# A nanobody on the helical face of an HdeA/HdeB protein

The nanobody covered a largely helical surface of an HdeA/HdeB family protein from Puniceibacterium, where nonpolar side chains lay among exposed backbone groups and a few polar residues.

Target sequence: MKFTMLTALAAFTLTASGALALGQKECDLQGGLVMQVVEARKSGADNGAAAQLVQAGLDGEAQKYGAIVPAVVDWVYTLPEAQLGTAVGDSWVEGCLKQ

Starting nanobody: DVQLVESGGGLVQPGGSLRLSCAYSGSISSISLMDWYRQAPGKERELVAGIASIARLGADSTNYADSVKGRFTISRDSAKNTVYLQMNSLKPEDTAVYYCNAAPLAGVDDGDYWGQGTQVTVSS

Predicted structure:
């Protein structure tokens, strides 16, 4: 009985961790991309340079999100400089998880 | 639960044009990112072009691989649930199997969806 419950918990844990991590994982990938745009702006890049820099820096599973980069750049470049911090990426992740 | 079907591939001469289609169906209300990838024999799959509709920004945007900029155009017809890849000025190095991919931009969903691919061959 107790071994069966431990086996079920292990199987459930793998399944639950995979599903939850997948959703959080995708939102975190997008948030990381947003923060790369923030960092490009803070480094002095203009819109076009930021888009190219961030697109060139995408790798692995984040590459698929390259299509959002131009719009994210345009949005980030409307933000007040005082707001350019980790909160930008965090707010993106929060919005992503609520969809 | 989402189905993607590519079409429009074929044999074409260098300098020619093709238009690929990716028709999507099923439960797709959260899918707002569509990409085209290609894979030539013995090579890694590579991103060719992508199109995103970003509801929270009220914006659409696209990107292209450097190797296809100016020659390929991605577009979407939402009324037909179809994404297109217009390929102009085709070169032998464009020869590959082309795949469409669909993914949500937000929330927890079933993850990535892929079509089975369509062959494009550019040869004299």

Residues are numbered sequentially along each chain, rather than by an antibody convention. All structures and effects on binding came from a computer model, and none was measured.

At the outset, the binder's CDR1 loop rested on target Tyr65. CDR2 and the adjoining framework covered the target from Gly66 to Trp75, along with Trp92, Gly95 and Cys96. CDR3 reached target Gln30, Lys64, Tyr65, Ile68, Cys96 and Gln99. Each design was made from the running best and compared with it.

## The loops around target Tyr65

The first design, Leu33→Phe + Ala106→Pro, was predicted to be severely damaging. Binder Leu33 had packed against target Tyr65, and Ala106 against target Cys96 and Gln99. The model could not place the variant with confidence. A bulkier ring or a stiffer CDR3 might have been responsible.

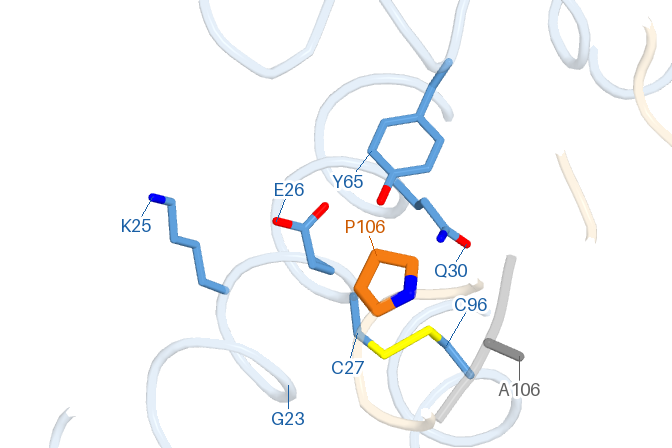
Ala106→Pro laid onto the earlier pose near target Glu26, Gln30 and Cys96, with the old side chain gray, the new one orange and target residues blue. Throughout, dashed lines are the polar contacts of just the one model drawn; the description keeps to bonds found in a majority of the models.

With Ala59→Met + Leu105→Ile, the nanobody was much less likely to bind, by the model. In CDR2, Met59 settled against target Ala71, which alanine had only grazed. In CDR3, however, Ile105 lost leucine's packing on target Tyr65 and Ile68 and its backbone hydrogen bond to Gln30. Isoleucine branches close to the backbone and may have fitted poorly, although neither mutation was tried alone.

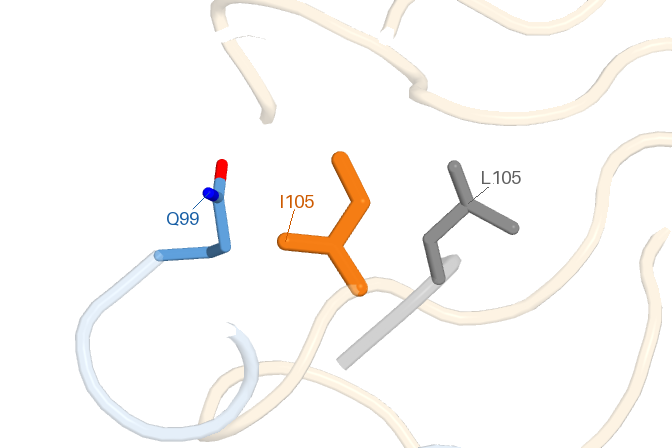
Leu105→Ile near target Gln99, with the old binder laid onto the new pose.

## CDR2 and the target's tryptophans

Leu33→Asp + Arg56→Phe was predicted to do heavy damage, and no reliable pose emerged. Binder Arg56 had lain across target Trp92, Gly95 and Cys96 while hydrogen bonding to the Trp92 backbone. Phenylalanine's side chain cannot make that bond, and aspartate brought a charge to the greasy contact with target Tyr65.

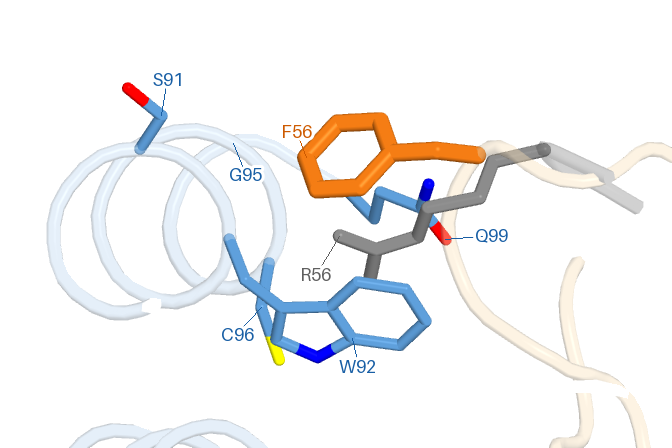
Arg56→Phe beside target Trp92, Gly95 and Cys96.

The model also judged Arg56→Phe + Leu57→Phe far less likely to bind. Binder Leu57 had nestled among target Ala71, Val72, Trp75 and Trp92. A ring there might have been too large, compounding the loss of arginine, but the variant's position was too uncertain to tell.

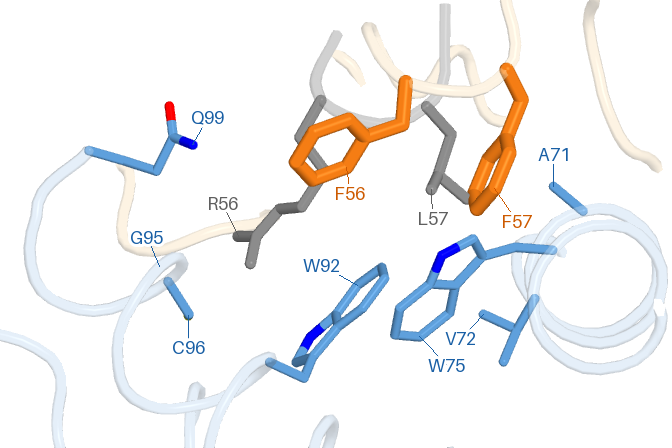
Leu57→Phe and Arg56→Phe near target Val72, Trp75, Trp92 and Cys96.

Asp35→Glu + Arg56→Ile was strongly damaging in the prediction and again left the binder without a dependable placement. Binder Asp35 had only brushed target Lys64 and Ala67. Isoleucine removed the side-chain hydrogen bond donor at 56, a plausible cost, though the longer acid at 35 could have contributed.

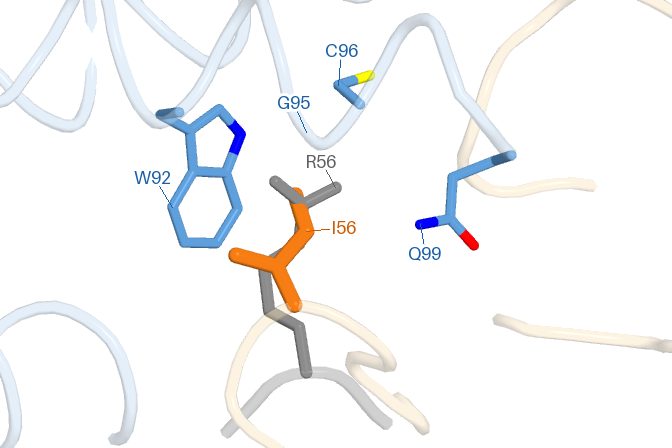
Arg56→Ile beside target Trp92, Gly95 and Cys96.

On its own, Leu57→Arg made binding much less likely, by the model. The arginine formed a salt bridge with target Asp74 and packed on Pro70 and Ala71, but gave up Val72, Trp75 and Trp92. The pose shifted, and binder Arg56 lost its hold on target Trp92. An exposed charge pair apparently could not replace leucine's nonpolar fit.

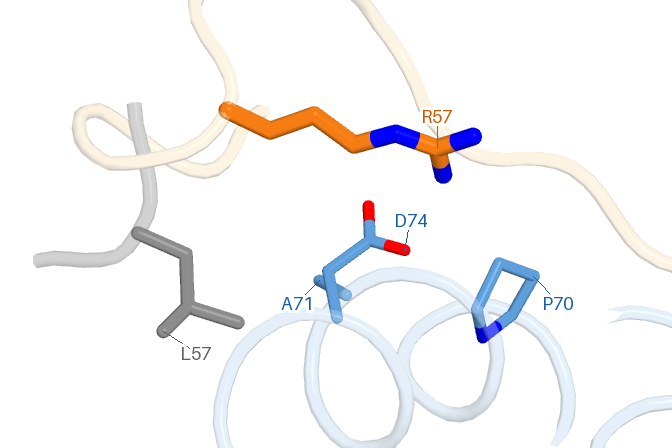
Leu57→Arg near target Pro70, Ala71 and Asp74, with the old binder laid onto the new pose.

## The patch at target Tyr65 and Ile68

For Leu33→Phe + Leu105→Phe, the prediction was severe damage. Both binder leucines had touched target Tyr65, with Leu105 also reaching Ile68. Adding rings to the same small patch may have crowded it, but no trustworthy pose was available to show this.

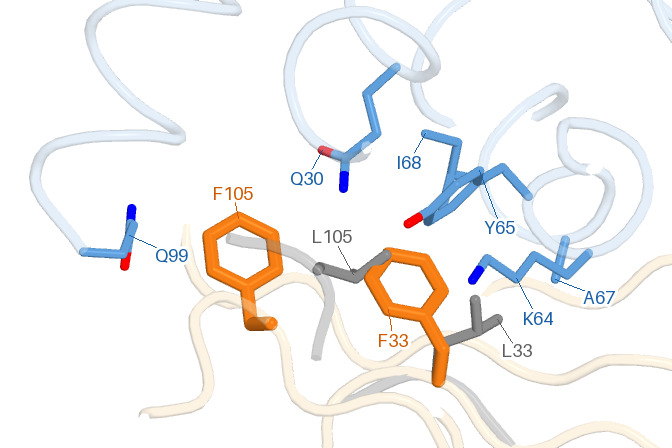
Leu105→Phe and Leu33→Phe laid onto the earlier pose near target Gln30, Tyr65 and Ile68.

The single mutation Leu33→His left the binder far less likely to bind, by the model, and without a settled pose. Histidine is flatter and more polar than leucine, which suggested that the spot against target Tyr65 suited an aliphatic side chain.

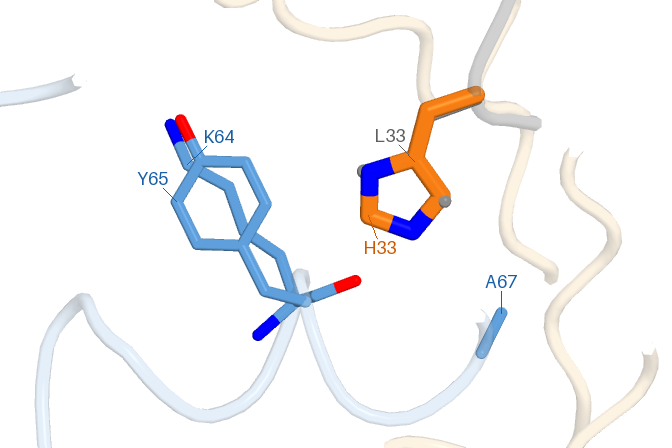
Leu33→His laid onto the earlier pose beside target Lys64, Tyr65 and Ala67.

## Across the three loops

Arg56→Leu + Leu105→Thr was predicted to be damaging. Binder Leu56 kept the packing on target Trp92, Gly95 and Cys96 but not the hydrogen bond, and Thr105 made no lasting contact. As the pose shifted, CDR3 gained target Lys64 and Glu26, while framework Ser61 slipped off target Pro70 and Ala71.

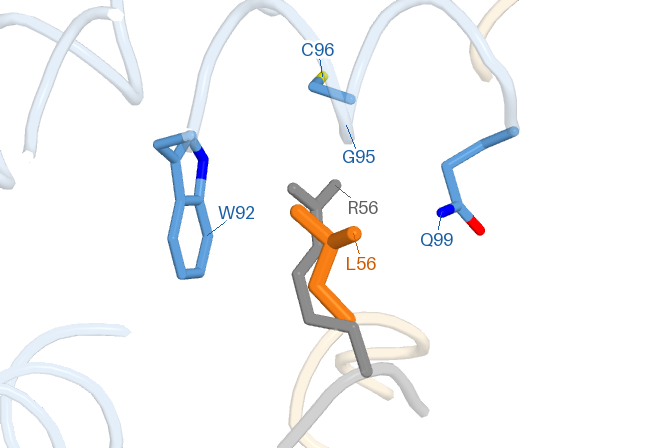
Arg56→Leu beside target Trp92, Gly95 and Cys96.

Binding became far less likely, by the model, with Leu57→Val + Leu105→Ile + Gly107→Asp, which could not be placed reliably. Valine shortened the binder's reach toward the target tryptophans. Gly107 had made a backbone hydrogen bond with target Cys96, a close approach that a side chain might disturb. Any of the three mutations could have been at fault.

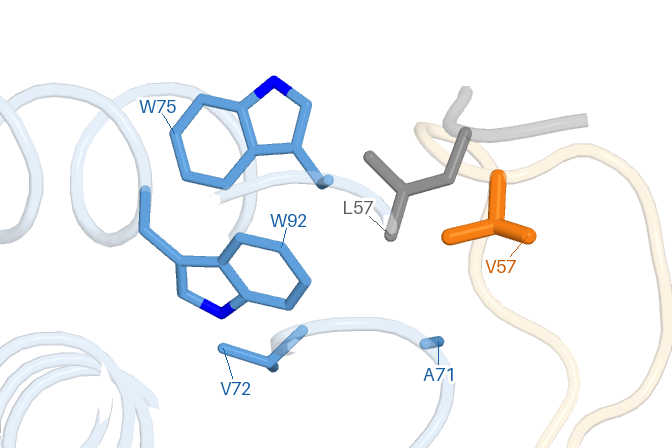
Leu57→Val among target Ala71, Val72, Trp75 and Trp92.

Leu33→Ile + Ala55→Pro + Ala106→Gly was predicted to be advantageous and became the running best. Binder Ile33 still packed on target Tyr65, and Pro55, like the alanine before it, stayed off the target. Gly106 eased away from target Cys96 and Gln99, while binder Leu105 gained packing on target Gln30 and Asp110 on target Leu22. Proline may have steadied CDR2, or glycine let CDR3 settle, but their effects were not separated.

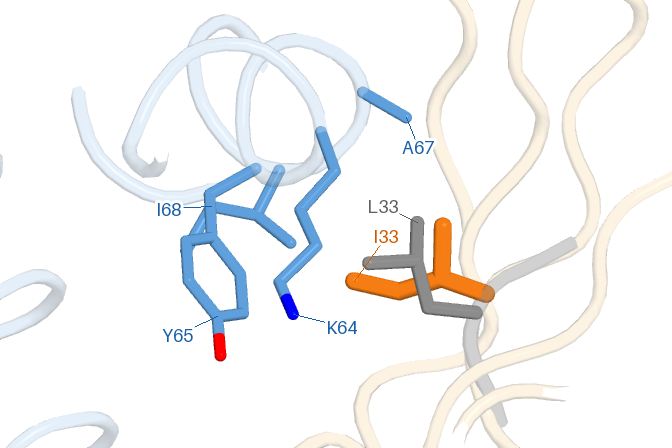
Leu33→Ile beside target Lys64, Tyr65 and Ile68.

## The helix carrying target Trp92

Asp35→Gln + Arg56→Ile + Gly106→Ser was much less likely to bind, by the model. Binder Gln35 packed on target Lys64, Ser106 on Gln99, and Ile56 along Trp92, Gly95, Cys96 and Gln99. Despite that added packing, the hydrogen bond to the Trp92 backbone was gone, and binder Ser61 no longer rested on target Ala71.

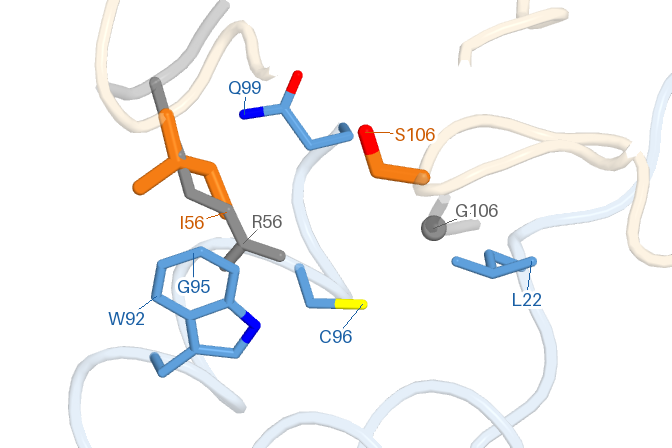
Arg56→Ile and Gly106→Ser near target Trp92, Cys96 and Gln99, with the old binder laid onto the new pose.

Arg56→Tyr alone was predicted to be highly damaging. Tyrosine packed on target Trp92, Cys96 and Gln99, but its hydrogen bond went to target Gln30 instead of the Trp92 backbone. Binder Leu57 also lost target Val72. This suggested that arginine's particular bond mattered, since a different one did not compensate.

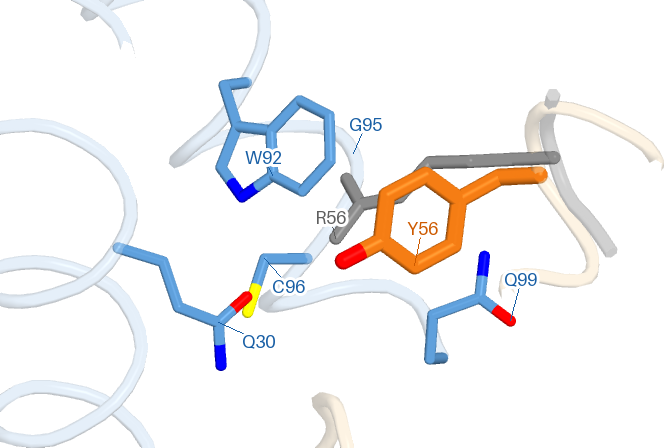
Arg56→Tyr near target Gln30, Trp92, Cys96 and Gln99.

Ile33→Leu + Arg56→Phe + Gly106→Ala, which restored two starting residues, sharply lowered the modelled likelihood of binding. Binder Leu33 packed on target Lys64 and Tyr65, and Ala106 on Cys96. Phe56 covered the Trp92 helix without hydrogen bonding to it, and its neighbor Leu57 came away from target Ala71 and Val72. The pattern resembled that of tyrosine, though the reversions may have added to the cost.

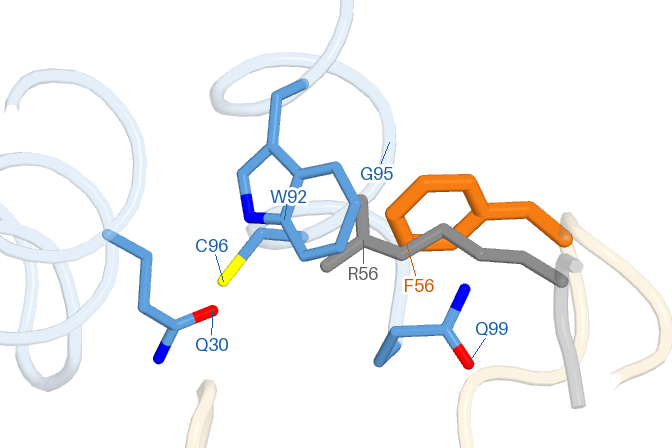
Arg56→Phe near target Trp92, Gly95, Cys96 and Gln99.

## The CDR3 rim and CDR1

With Val108→Ser, the nanobody was more likely to bind, by the model, and the mutation was carried forward. Valine had only skimmed target Ala19, Leu20 and Gly23, and serine just brushed Gly23. Packing of binder Leu105 on target Gln30 and Asp110 on target Leu22 was lost, so the contacts did not explain the gain. A small polar residue may simply have suited this exposed edge.

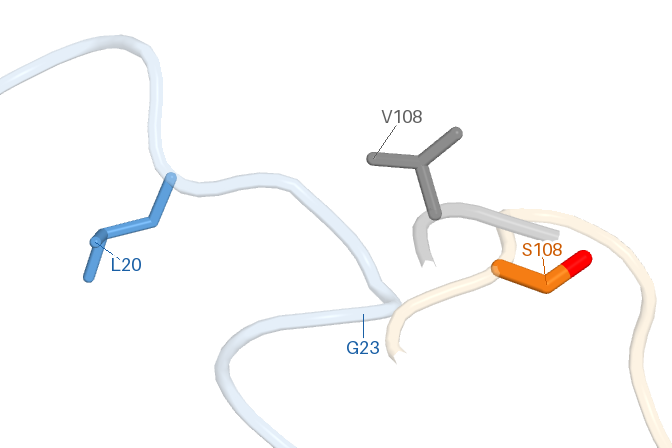
Val108→Ser near target Leu20 and Gly23.

Ile33→Asp was predicted to be very damaging, leaving no credible pose. In the running best, binder Ile33 had packed on target Tyr65 and Ile68. Burying a carboxylate there would probably mean stripping away its water with little in return.

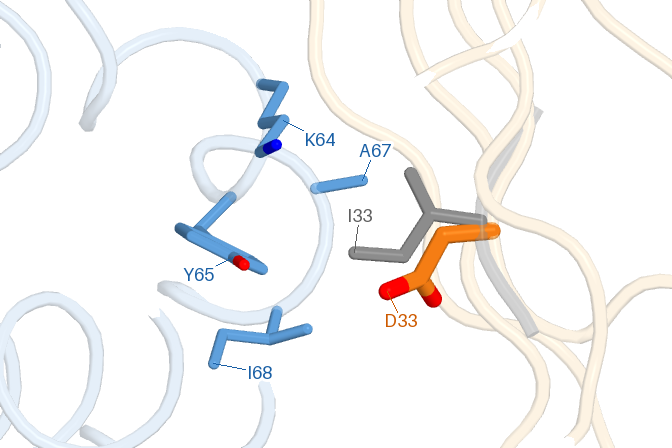
Ile33→Asp laid onto the earlier pose beside target Lys64, Tyr65 and Ile68.

Ile31→Arg was tolerated in the prediction, with no clear change, and was not adopted. Neither side chain held a contact with the target, but CDR3 rearranged. Binder Ala103 met target Lys64, and Pro104 packed on target Glu26 and made a backbone hydrogen bond to Tyr65. Binder Leu105 left target Tyr65 and Ile68, and the trade appeared to be about even.

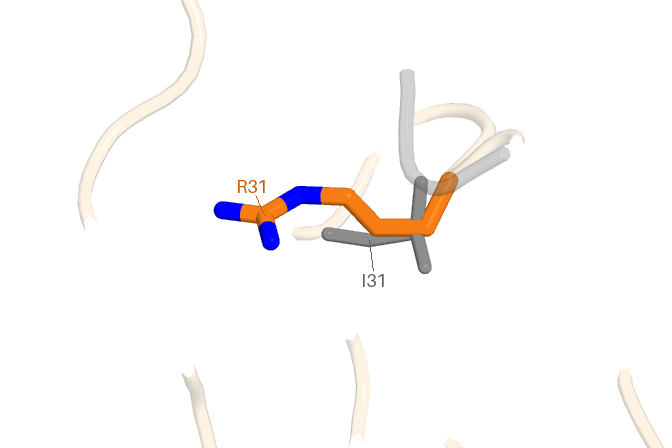
Ile31→Arg, with no target residue close enough to be drawn.

The pair Ile31→Arg + Ser32→Asn was predicted to be advantageous and became the running best. Neither CDR1 residue engaged the target, and CDR3 traded the same contacts as with Arg31 alone. Asn32 therefore seemed to make the difference, at least alongside Arg31. The contacts did not show why, though an effect on loop shape was possible.

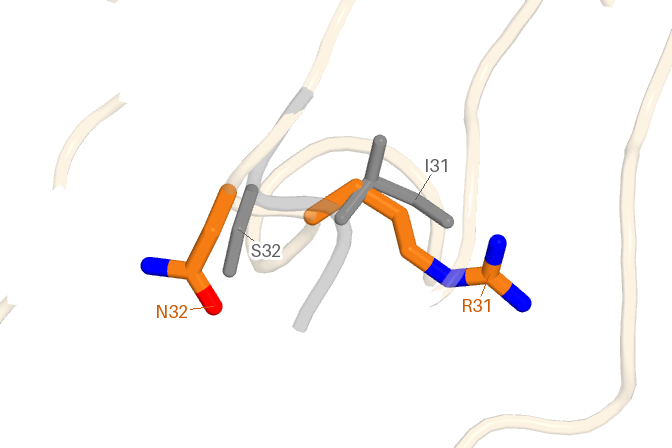
Ile31→Arg and Ser32→Asn, with no target residue close enough to be drawn.

Pro104→Tyr + Gly107→Phe made binding less likely, by the model. Binder Phe107 kept its backbone bonds to target Cys96 and Gln99 and added packing on Leu20, Gly23 and Leu97, while binder Leu105 returned to target Tyr65 and Ile68. Tyr104, however, lost proline's contact with target Glu26 and its bond to Tyr65. The hydrogen bonds that binder Ser108 had been making to target Gln99 also disappeared. The extra packing seemed not to repay these losses.

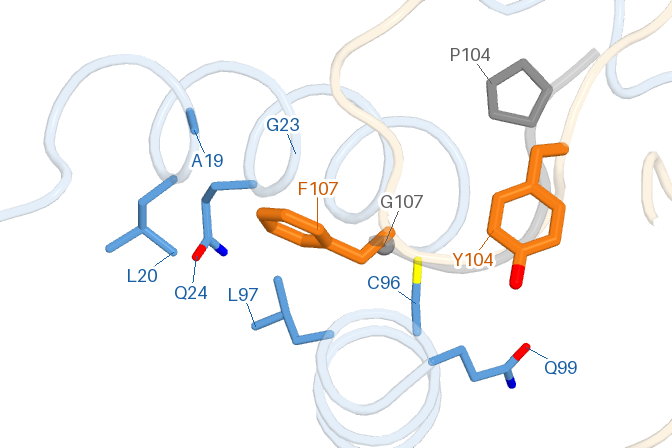
Gly107→Phe and Pro104→Tyr near target Leu20, Gly23, Cys96 and Gln99.

## What the target asked of a binder

The best design overall carried Ile31→Arg + Ser32→Asn + Leu33→Ile + Ala55→Pro + Ala106→Gly + Val108→Ser. By the model, it was far more likely to bind than the starting nanobody, and its interface was predicted with confidence.

Its sequence: DVQLVESGGGLVQPGGSLRLSCAYSGSISSRNIMDWYRQAPGKERELVAGIASIPRLGADSTNYADSVKGRFTISRDSAKNTVYLQMNSLKPEDTAVYYCNAAPLGGSDDGDYWGQGTQVTVSS

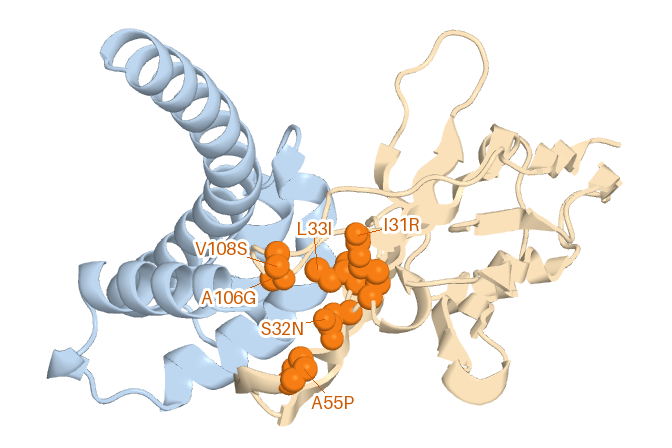
The whole final complex, with the target pale blue, the binder pale orange and the side chains that differ from the start as orange spheres.

The predictions favored an aliphatic residue at binder position 33 against target Tyr65 and Ile68, arginine at 56 bonding to the target's Trp92 backbone, and leucine at 57 among target Ala71, Val72, Trp75 and Trp92. Binder Ala52 and Ile54 added packing on target Ile68, while framework Ser61 and Asn63 bonded to the backbone of target Ala67, although these positions were never varied.

In CDR3, the favored design relied heavily on backbone hydrogen bonds: binder Pro104 to target Tyr65, Leu105 to Gln30, Gly107 to Cys96 and Gln99, and Ser108 to Gln99. Small residues filled positions 106 to 108, and binder Asp112 formed a salt bridge with target Lys64, despite lying near the like charge of target Glu26.

The predictions argued against charged or ring-bearing side chains at 33, against replacing Arg56, and against trading Leu57's nonpolar fit for a salt bridge. Replacing Leu105 or adding rings to CDR3 also fared poorly, though only combinations were tried. The predicted gains came from keeping the chemistry of the central contacts and adjusting the loops around them.